# Reading a minibinder interface on a pyrophosphokinase

A tryptophan set in a loop stands out among the charged side chains and hydrophobic patches of this site on 2-amino-4-hydroxy-6-hydroxymethyldihydropteridine pyrophosphokinase from Bacteroidota. The design aimed at it is a helical minibinder of 66 residues. All structures here are predicted, and every verdict on binding is computed from them rather than measured.

Target sequence: MVDVFLLLGSNLGDRKLFLDEAIKYVSERVGYIKKVSSVYETQAWGVTTLPDYLNQVLLVQTKLTAHEVLQTVLDIELILGRVREEKWGSRVIDIDILFYGHEVIDEPDLQVPHPQLHNRRFTLEPLVELAPDLVHPALKKTVQHLKTELTDSLIVKKIYF

Starting binder: RRFFAAKDQEEARARYLYRFFSEAIDAGDYPPTAREALERYAGDPRLPPEQRRAFRELLERYLAAQ

Structure prediction before any mutation:
Amino acid sequence: MVDVFLLLGSNLGDRKLFLDEAIKYVSERVGYIKKVSSVYETQAWGVTTLPDYLNQVLLVQTKLTAHEVLQTVLDIELILGRVREEKWGSRVIDIDILFYGHEVIDEPDLQVPHPQLHNRRFTLEPLVELAPDLVHPALKKTVQHLKTELTDSLIVKKIYF
Amino acid sequence: RRFFAAKDQEEARARYLYRFFSEAIDAGDYPPTAREALERYAGDPRLPPEQRRAFRELLERYLAAQ
Repeated sequence: MVDVFLLLGSNLGDRKLFLDEAIKYVSERVGYIKKVSSVYETQAWGVTTLPDYLNQVLLVQTKLTAHEVLQTVLDIELILGRVREEKWGSRVIDIDILFYGHEVIDEPDLQVPHPQLHNRRFTLEPLVELAPDLVHPALKKTVQHLKTELTDSLIVKKIYF
Repeated sequence: RRFFAAKDQEEARARYLYRFFSEAIDAGDYPPTAREALERYAGDPRLPPEQRRAFRELLERYLAAQ
């Protein structure tokens, strides 16, 4: 059993519904969900016609390999994407692998830990909520420490439902 | 019994990698493994022309920064 951190994101349609549906499929297909973060909303700079992103992090205990987790979350994105016909590049739900246990994987088709997580407030805020003392296996810093180093100026707010 | 054909799964992987690498390159990060993936998808005749063009443009941005 391996502990995996997944980042969920949605910025189209009923965003909360898509997050909840993704959690359901993750629990059915990836593994046991040990923790679920609050939902966070990122407010975009400038003028935009798109809704702001909602993000949420899951801690999941899985028997799957990292490659199997990737394939499984891509299948979940397809399931949820088929409910809405979207053009190339549009996203109803995104599921990113943030960490897979303590592994560092650097392959063309799979990079773990997620190489941008330490630069993104919308990722570190929910991660720190769930596991502030989690150590990044490549950077050798806790996620709480990484959050103190952020230069990301986007506004990220916890949303209450 | 699968929800998807192998073609659907390949397109989902292409979408994932496009999002992944476009976000990195937009942030000024140029992962060394990106070149191989971008070249593969930019030249993949199984992808729609619009998708191949998107990968080609991203590859050009990657190479220009080298």

Each candidate is made from, and compared with, the best design so far, called the incumbent. Mutations always belong to the binder, and target residues are marked as such. The starting design, which has no reliable placement on the target, is the first incumbent.

## The first helix and its neighbours

What does Arg13Lys/Arg19Glu/Ala27Leu/Glu50Thr do to the starting design?

Prediction: It is expected to diminish binding. Arg19Glu reverses a charge on the first helix, but neither design settles into a trustworthy pose, so contacts cannot explain the decline.

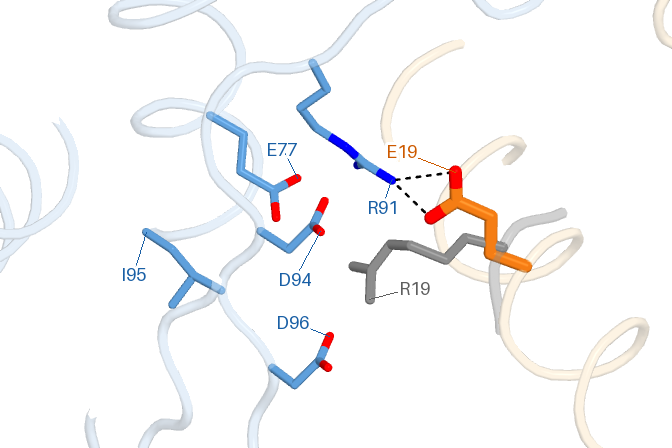
Arg19Glu is shown with the old side chain gray, the new one orange, and target Glu77, Arg91, Asp94 and Asp96 blue. Only one of the repeated predictions is pictured each time, with dashes for its possible hydrogen bonds; the text counts only contacts that most of the models share.

How does Gln9Phe/Tyr18Phe/Phe20Tyr, all on the first helix, fare?

Prediction: Modelled binding stays about level, and the incumbent remains. Position 9 gains a ring, 18 loses a hydroxyl and 20 gains one, yet the binder's placement is still uncertain.

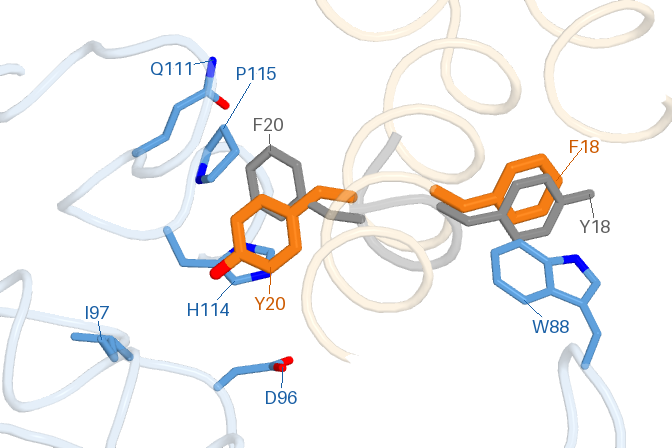
Phe20Tyr and Tyr18Phe appear with target Trp88, Gln111, His114 and Pro115.

What follows from Arg15Tyr/Leu17Arg/Phe20Asn/Ala37Phe, across the first two helices?

Prediction: This set is predicted to diminish binding. Without a dependable pose, the short amide at position 20 cannot be judged apart from its companions.

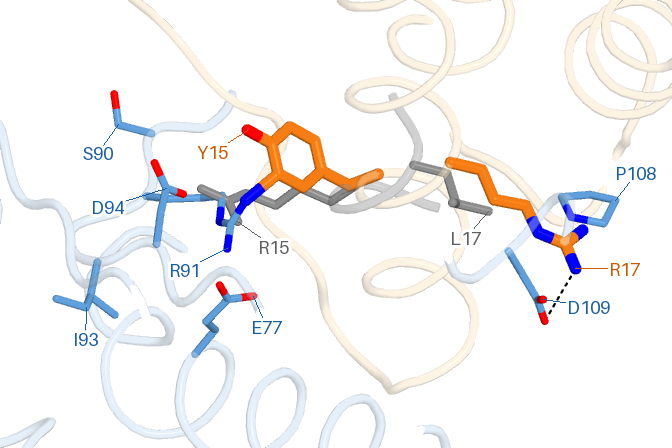
Arg15Tyr and Leu17Arg are drawn with target Glu77, Arg91, Asp94 and Asp109.

Which way does Ala14Leu/Tyr16Phe/Ala27Pro/Gln51His move the design?

Prediction: Diminished binding is the computed result. Proline lacks the backbone hydrogen that helices use and may disturb the first helix, but no reliable contacts are available to test that idea.

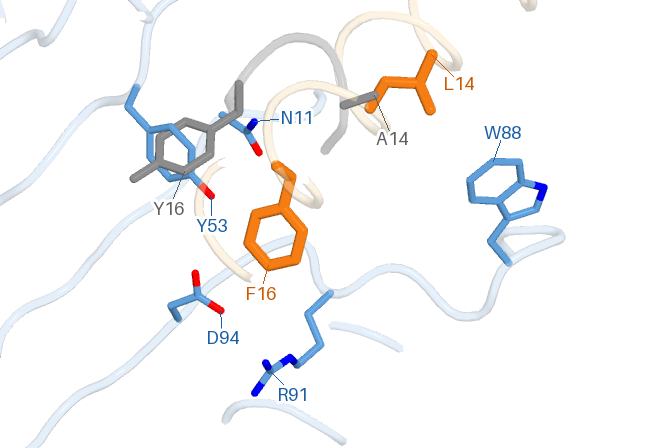
Tyr16Phe and Ala14Leu are shown with target Tyr53, Trp88, Arg91 and Asp94, the old binder laid onto the new pose.

What happens with Ala14Leu/Glu23Phe/Glu36Asp/Ala54Val, spread over all three helices?

Prediction: Binding is predicted to diminish, so the starting design stays. The added hydrophobic bulk yields no credible pose, leaving the cause open.

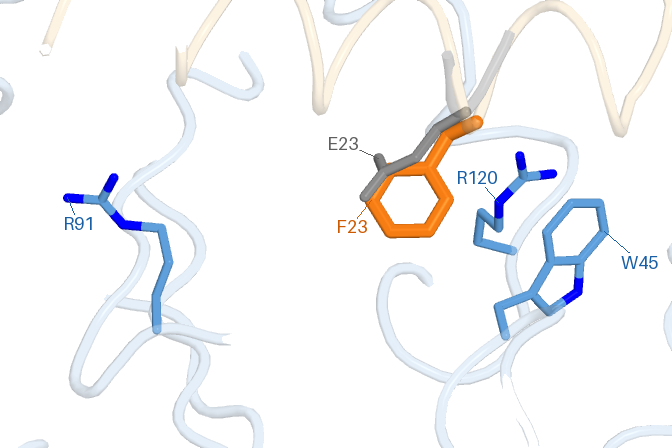
Glu23Phe appears with target Trp45, Arg91 and Arg120.

What is the effect of Phe20Gln alone, on the first helix?

Prediction: It is predicted to boost binding greatly, and this candidate becomes the incumbent. The binder now takes a well-defined pose, with Gln20 resting against target Pro115. A flexible polar side chain plausibly suits this partly polar loop better than a rigid ring. Asparagine, tried earlier, may be too short, though it came with other mutations.

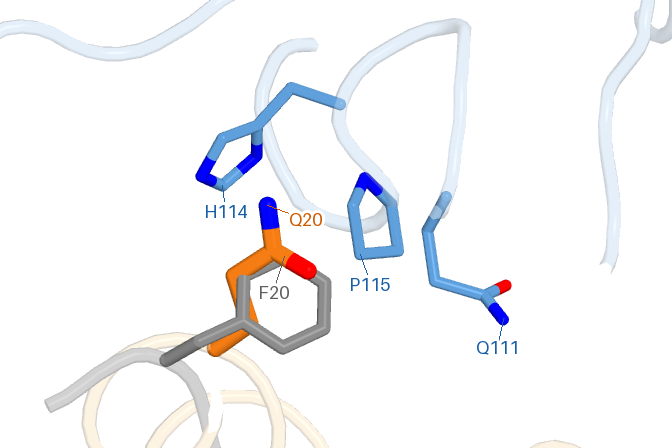
Phe20Gln is drawn with target Gln111, His114 and Pro115.

## The helical bundle and its loops

How does Tyr18Met/Tyr41Val/Gln51Asn, one mutation per helix, compare?

Prediction: Computed binding diminishes sharply. In the incumbent, Tyr18 and Gln51 lie against target Trp88, and Tyr41 grazes target Asp109. The smaller replacements leave no reliable pose, perhaps through loss of those contacts or of support within the bundle.

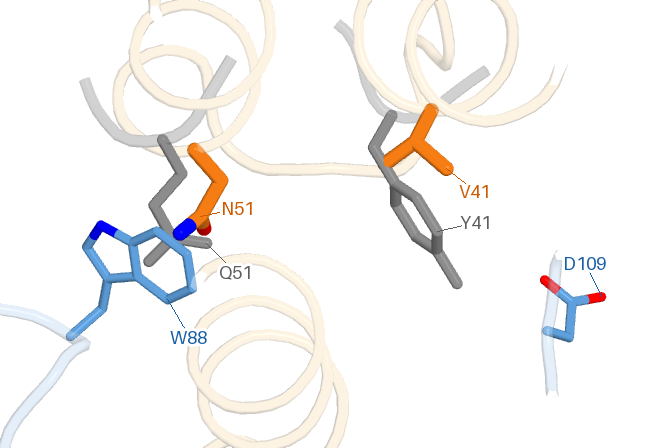
Tyr41Val and Gln51Asn appear with target Trp88 and Asp109, the variant laid onto the earlier design's pose.

What comes of enlarging helical side chains with Ala14Tyr/Phe21Trp/Ala54Val?

Prediction: The trio is expected to diminish binding severely. Beforehand, Ala14 brushes target Trp88, Ala54 sits against it, and Phe21 just reaches target Pro108. Afterwards the placement is uncertain. Crowding is a reasonable guess, but no single mutation can be blamed.

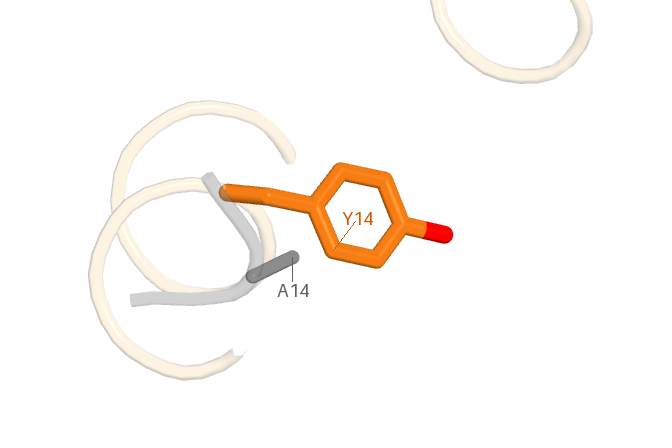
Ala14Tyr is shown with no target residue close enough to draw.

Where does Arg2Trp/Phe21Thr/Arg40Lys leave the design?

Prediction: It is predicted to diminish binding. Trp2, in the opening loop, spreads across target Arg29, Asp75, Ile76 and Ile79, whereas arginine only skims Ile79. However, Lys40 fails to keep the salt bridge from Arg40 to target Asp109, Thr21 holds no lasting contact, and Leu17, Glu23 and Glu36 lose packing. Preserving a charge need not preserve its pairing.

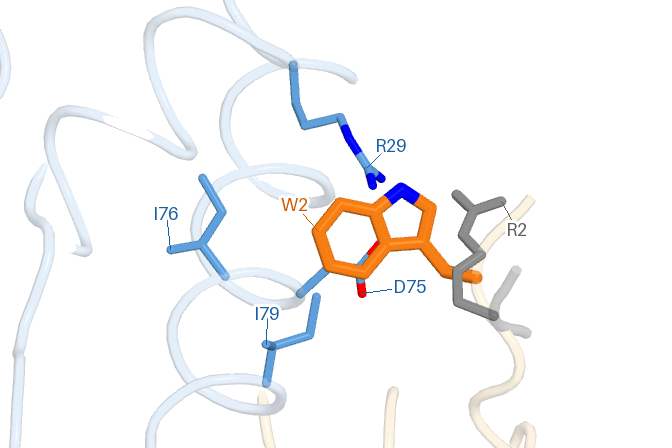
Arg2Trp is drawn with target Arg29, Asp75, Ile76 and Ile79, the old binder laid onto the new pose.

What does Gln9Trp/Ala24His/Thr33Lys/Arg40His bring?

Prediction: Modelled binding diminishes steeply, and the pose becomes unreliable. The incumbent's Thr33, in the loop after the first helix, hydrogen bonds to target Asp106 and Gln111 while nestling against Glu107 and Pro108. A long lysine probably fits poorly there, and histidine is unlikely to replace the Arg40 salt bridge, though neither effect is isolated.

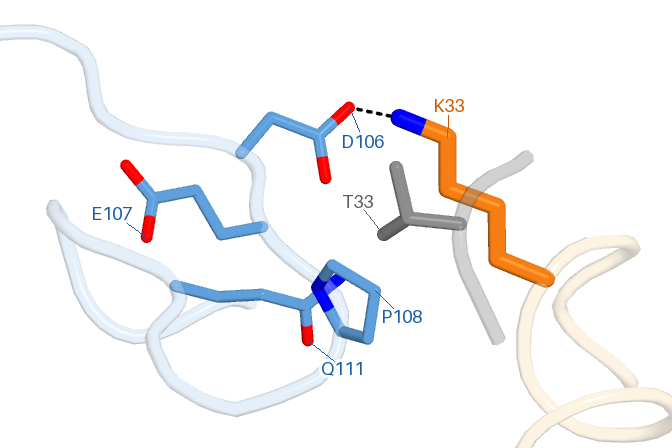
Thr33Lys appears with target Asp106, Glu107, Pro108 and Gln111.

How does the single mutation Phe21Val fare?

Prediction: It is predicted to diminish binding greatly. Phe21 only grazes target Pro108, and valine makes no persistent contact, but the damage spreads. Ala12 leaves target Leu74, Leu17 leaves target Asp109, and Tyr16 loses its hydrogen bond to the backbone of target Ile97. Valine branches close to the backbone and favors helices less, so it may unsettle the first helix.

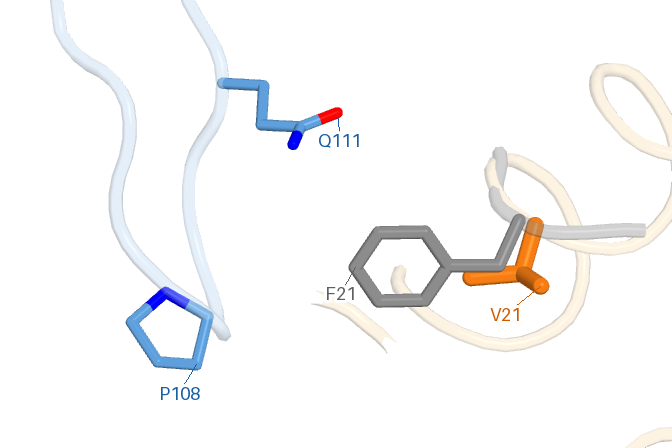
Phe21Val is shown with target Pro108 and Gln111.

What results from Arg2Trp/Ala12His/Ala27Tyr?

Prediction: Strongly diminished binding is expected. Trp2 gains packing around target Ile79, His12 adds a hydrogen bond to target Glu77, and Tyr27 meets target Asn119. Meanwhile, Asp8 loses its salt bridge to target Arg82, and Tyr16 again loses its bond to target Ile97. The larger side chains may win local contacts at the expense of the helix's overall fit.

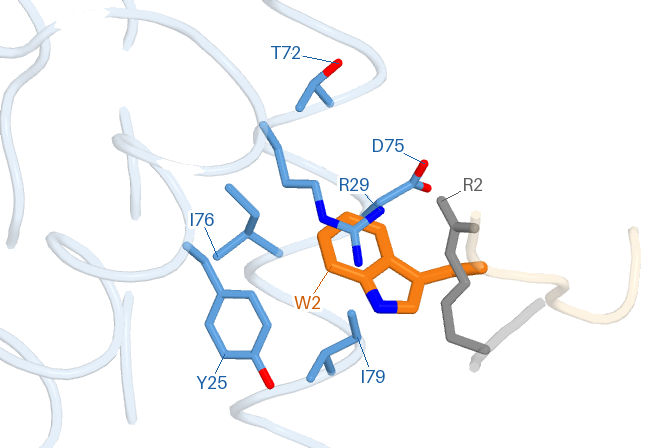
Arg2Trp is drawn with target Tyr25, Arg29, Asp75, Ile76 and Ile79.

## The opening loop and the ends of the first helix

How does the design respond to Asp8Thr/Leu17Val/Ala24Ser?

Prediction: A large boost in binding is predicted, and all three mutations pass into the new incumbent. Ser24 hydrogen bonds to target Gln116, which alanine scarcely reaches, and Val17 keeps the contact with target Asp109. Thr8 gives up the salt bridge to target Arg82.

The pose also shifts. Ala5, Ala6 and Gln9 engage target Arg91, Ser90 and Asp75 respectively, Tyr18 leaves target Trp88, and Arg15 escapes a close like-charge encounter with target Arg91. The benefit may come from this reseating as a whole.

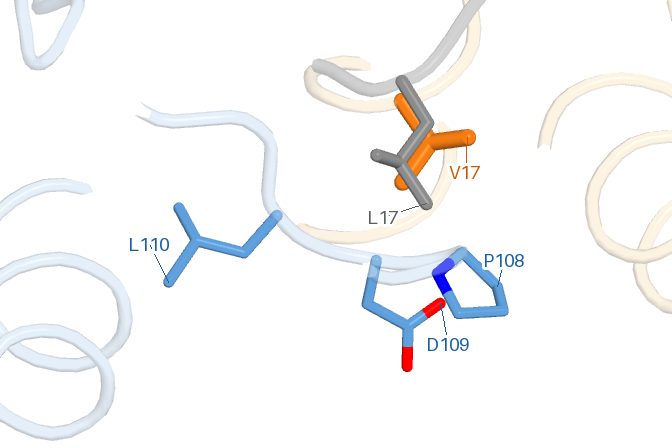
Leu17Val appears with target Pro108, Asp109 and Leu110.

What does Phe3Tyr do in the opening loop?

Prediction: Computed binding is essentially unchanged, so Phe3 stays. Phenylalanine merely brushes target Arg91, while tyrosine hydrogen bonds to the backbone of target Ser90 and Arg91. Yet Ala5 and Ala6 lose their contacts there, and Arg15 trades target Asp94 for Glu77, which Arg19 also pairs with. Gains and losses seem to cancel.

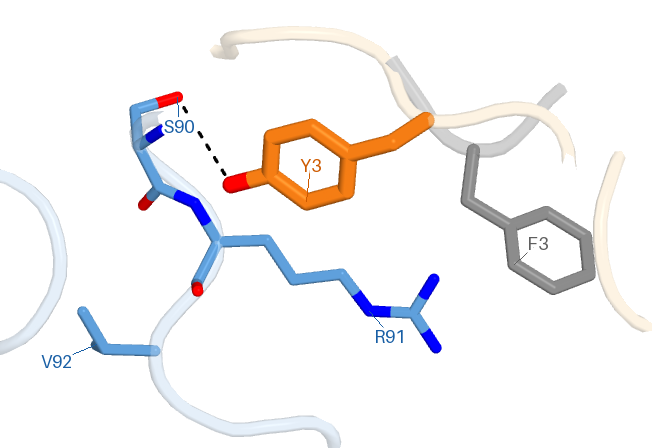
Phe3Tyr is shown with target Ser90, Arg91 and Val92.

Which way does Gln9Phe/Phe21Met/Ala27Thr/Pro32Asn tip the comparison?

Prediction: The set is predicted to boost binding and is carried forward. Phe9 exchanges a hydrogen bond to target Asp75 for packing against target Gln71 and Leu74. Thr27 hydrogen bonds to target Gln116, and Asn32 to target Asp106, although Ser24 and Asp29 each give up some contact with that glutamine.

Met21 loses phenylalanine's contact with target Gln111. As an unbranched helix former, it may support the binder where valine does not. The individual contributions remain unresolved.

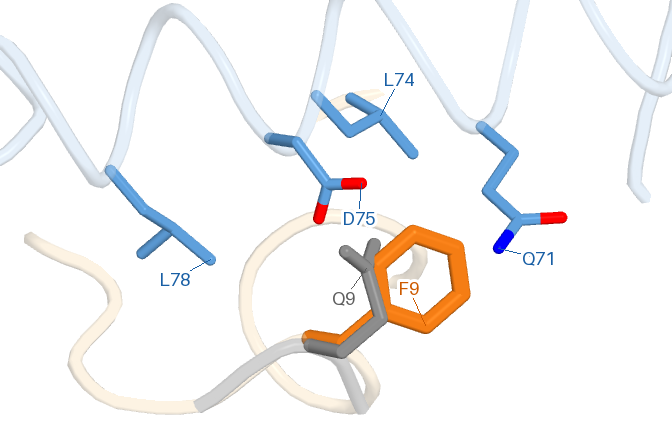
Gln9Phe is drawn with target Gln71, Leu74, Asp75 and Leu78.

## The contact face of the first helix

What is the outcome of Phe3Asp/Arg15Glu/Tyr16Met?

Prediction: Binding is expected to diminish drastically. Glu15 pairs with target Arg91, replacing arginine's bridge to target Asp94. Met16 still touches target Leu70, but lacks tyrosine's packing on target Leu74 and Asp96 and its hydrogen bond to Ile97. Asp3 finds no stable partner, the pose shifts, and the opening loop loses contacts. The new salt bridge apparently cannot compensate.

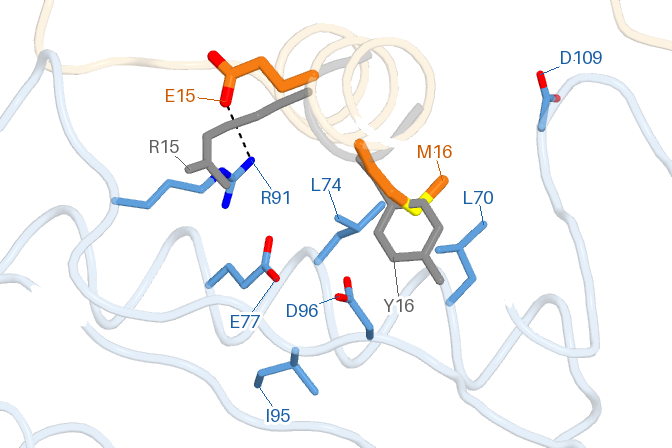
Tyr16Met and Arg15Glu appear with target Leu70, Leu74, Arg91 and Asp96.

How does Val17Tyr/Thr27His/Glu36Val compare with the incumbent?

Prediction: It greatly diminishes modelled binding. Tyr17 lies against target Trp45, Gly46 and Asp52 instead of Asp109, His27 loses threonine's hydrogen bond to target Gln116, and Val36 no longer reaches target Pro108. The change of partners suggests that a large ring fits poorly where valine sits.

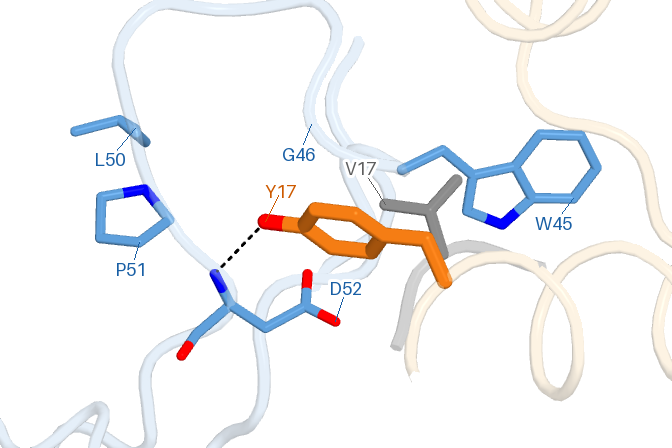
Val17Tyr is shown with target Trp45, Gly46 and Asp52, the old binder laid onto the new pose.

What does the charge reversal Glu23Arg do?

Prediction: On its own, it is predicted to diminish binding. Both side chains lean on target Gln116, but only glutamate forms a salt bridge with target Arg120. Losing that pairing is the likely cost, even though Arg15 and Arg19 gain bridges to target Glu77.

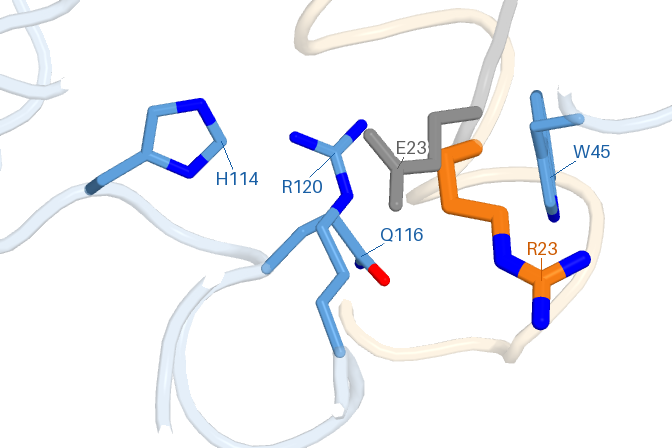
Glu23Arg is drawn with target His114, Gln116 and Arg120.

What happens with Gln20Phe/Glu23Ser/Thr33Asp/Glu60Asp?

Prediction: Computed binding diminishes, and the incumbent holds. Phe20 keeps target Pro115 but swaps His114 for Gln111. Ser23 offers target Arg120 a hydrogen bond in place of a salt bridge. Asp33 loses threonine's hydrogen bonds and only skims target Asp106, possibly through repulsion between acids. Position 60 has no steady partner in either design.

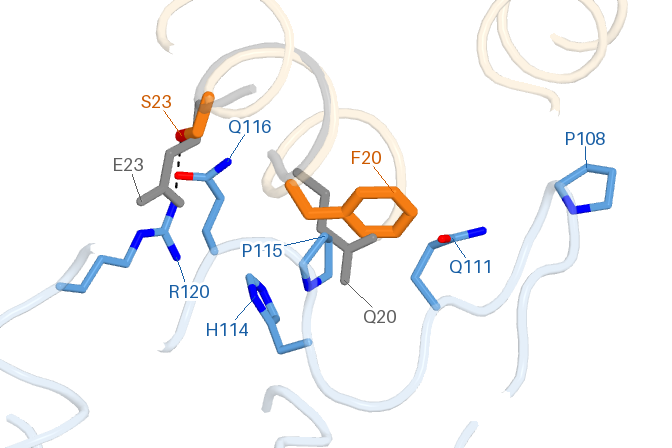
Gln20Phe and Glu23Ser appear with target Gln111, His114, Pro115, Gln116 and Arg120.

## The whole interface

The best design overall carries Asp8Thr/Gln9Phe/Leu17Val/Phe20Gln/Phe21Met/Ala24Ser/Ala27Thr/Pro32Asn. Together these are predicted to boost binding far above the start, with a confidently modelled interface.

Its sequence: RRFFAAKTFEEARARYVYRQMSESIDTGDYPNTAREALERYAGDPRLPPEQRRAFRELLERYLAAQ

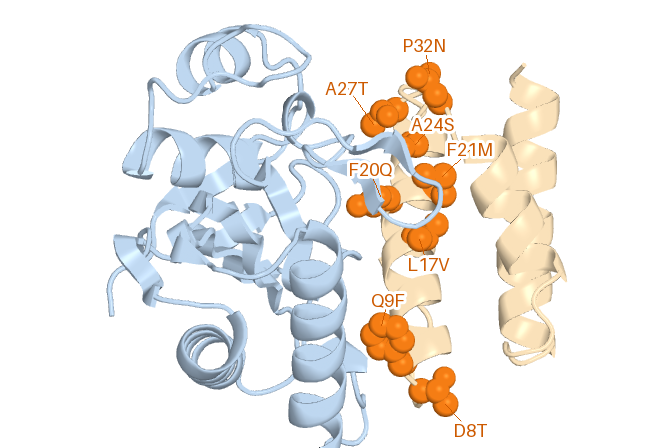
The whole final complex shows the target in pale blue and the binder in pale orange, with side chains that differ from the start as orange spheres.

The predictions favor a first helix that matches the changing chemistry beneath it. Phe9, Ala12 and Tyr16 cover the target's patch of Leu70, Leu74 and Leu78, with the tyrosine also bonding to the backbone of target Ile97. Positive Arg15 and Arg19 meet the target's acidic Asp94 and Asp96 region, while negative Glu23 pairs with target Arg120. Glutamine at 20, beside target His114 and Pro115, is the only gain traced to a single mutation. Small hydroxyl side chains at 24 and 27 suit target Gln116.

Beyond that helix, the opening loop uses its backbone to hold target Arg82 and Ser90. Neutral, polar Asn32 and Thr33, together with Arg40 and Tyr41, engage the target stretch from Asp106 to Gln111.

The predictions disfavor valine at 21 and arginine at 23, each tested alone, and phenylalanine in place of glutamine at 20. With less certainty, because the mutations come in groups, they argue against large rings at 12, 14, 17 and 27, a charge at 33, and replacing Tyr16 or Arg40. They favor keeping these established contacts over adding new ones at the edge of the site.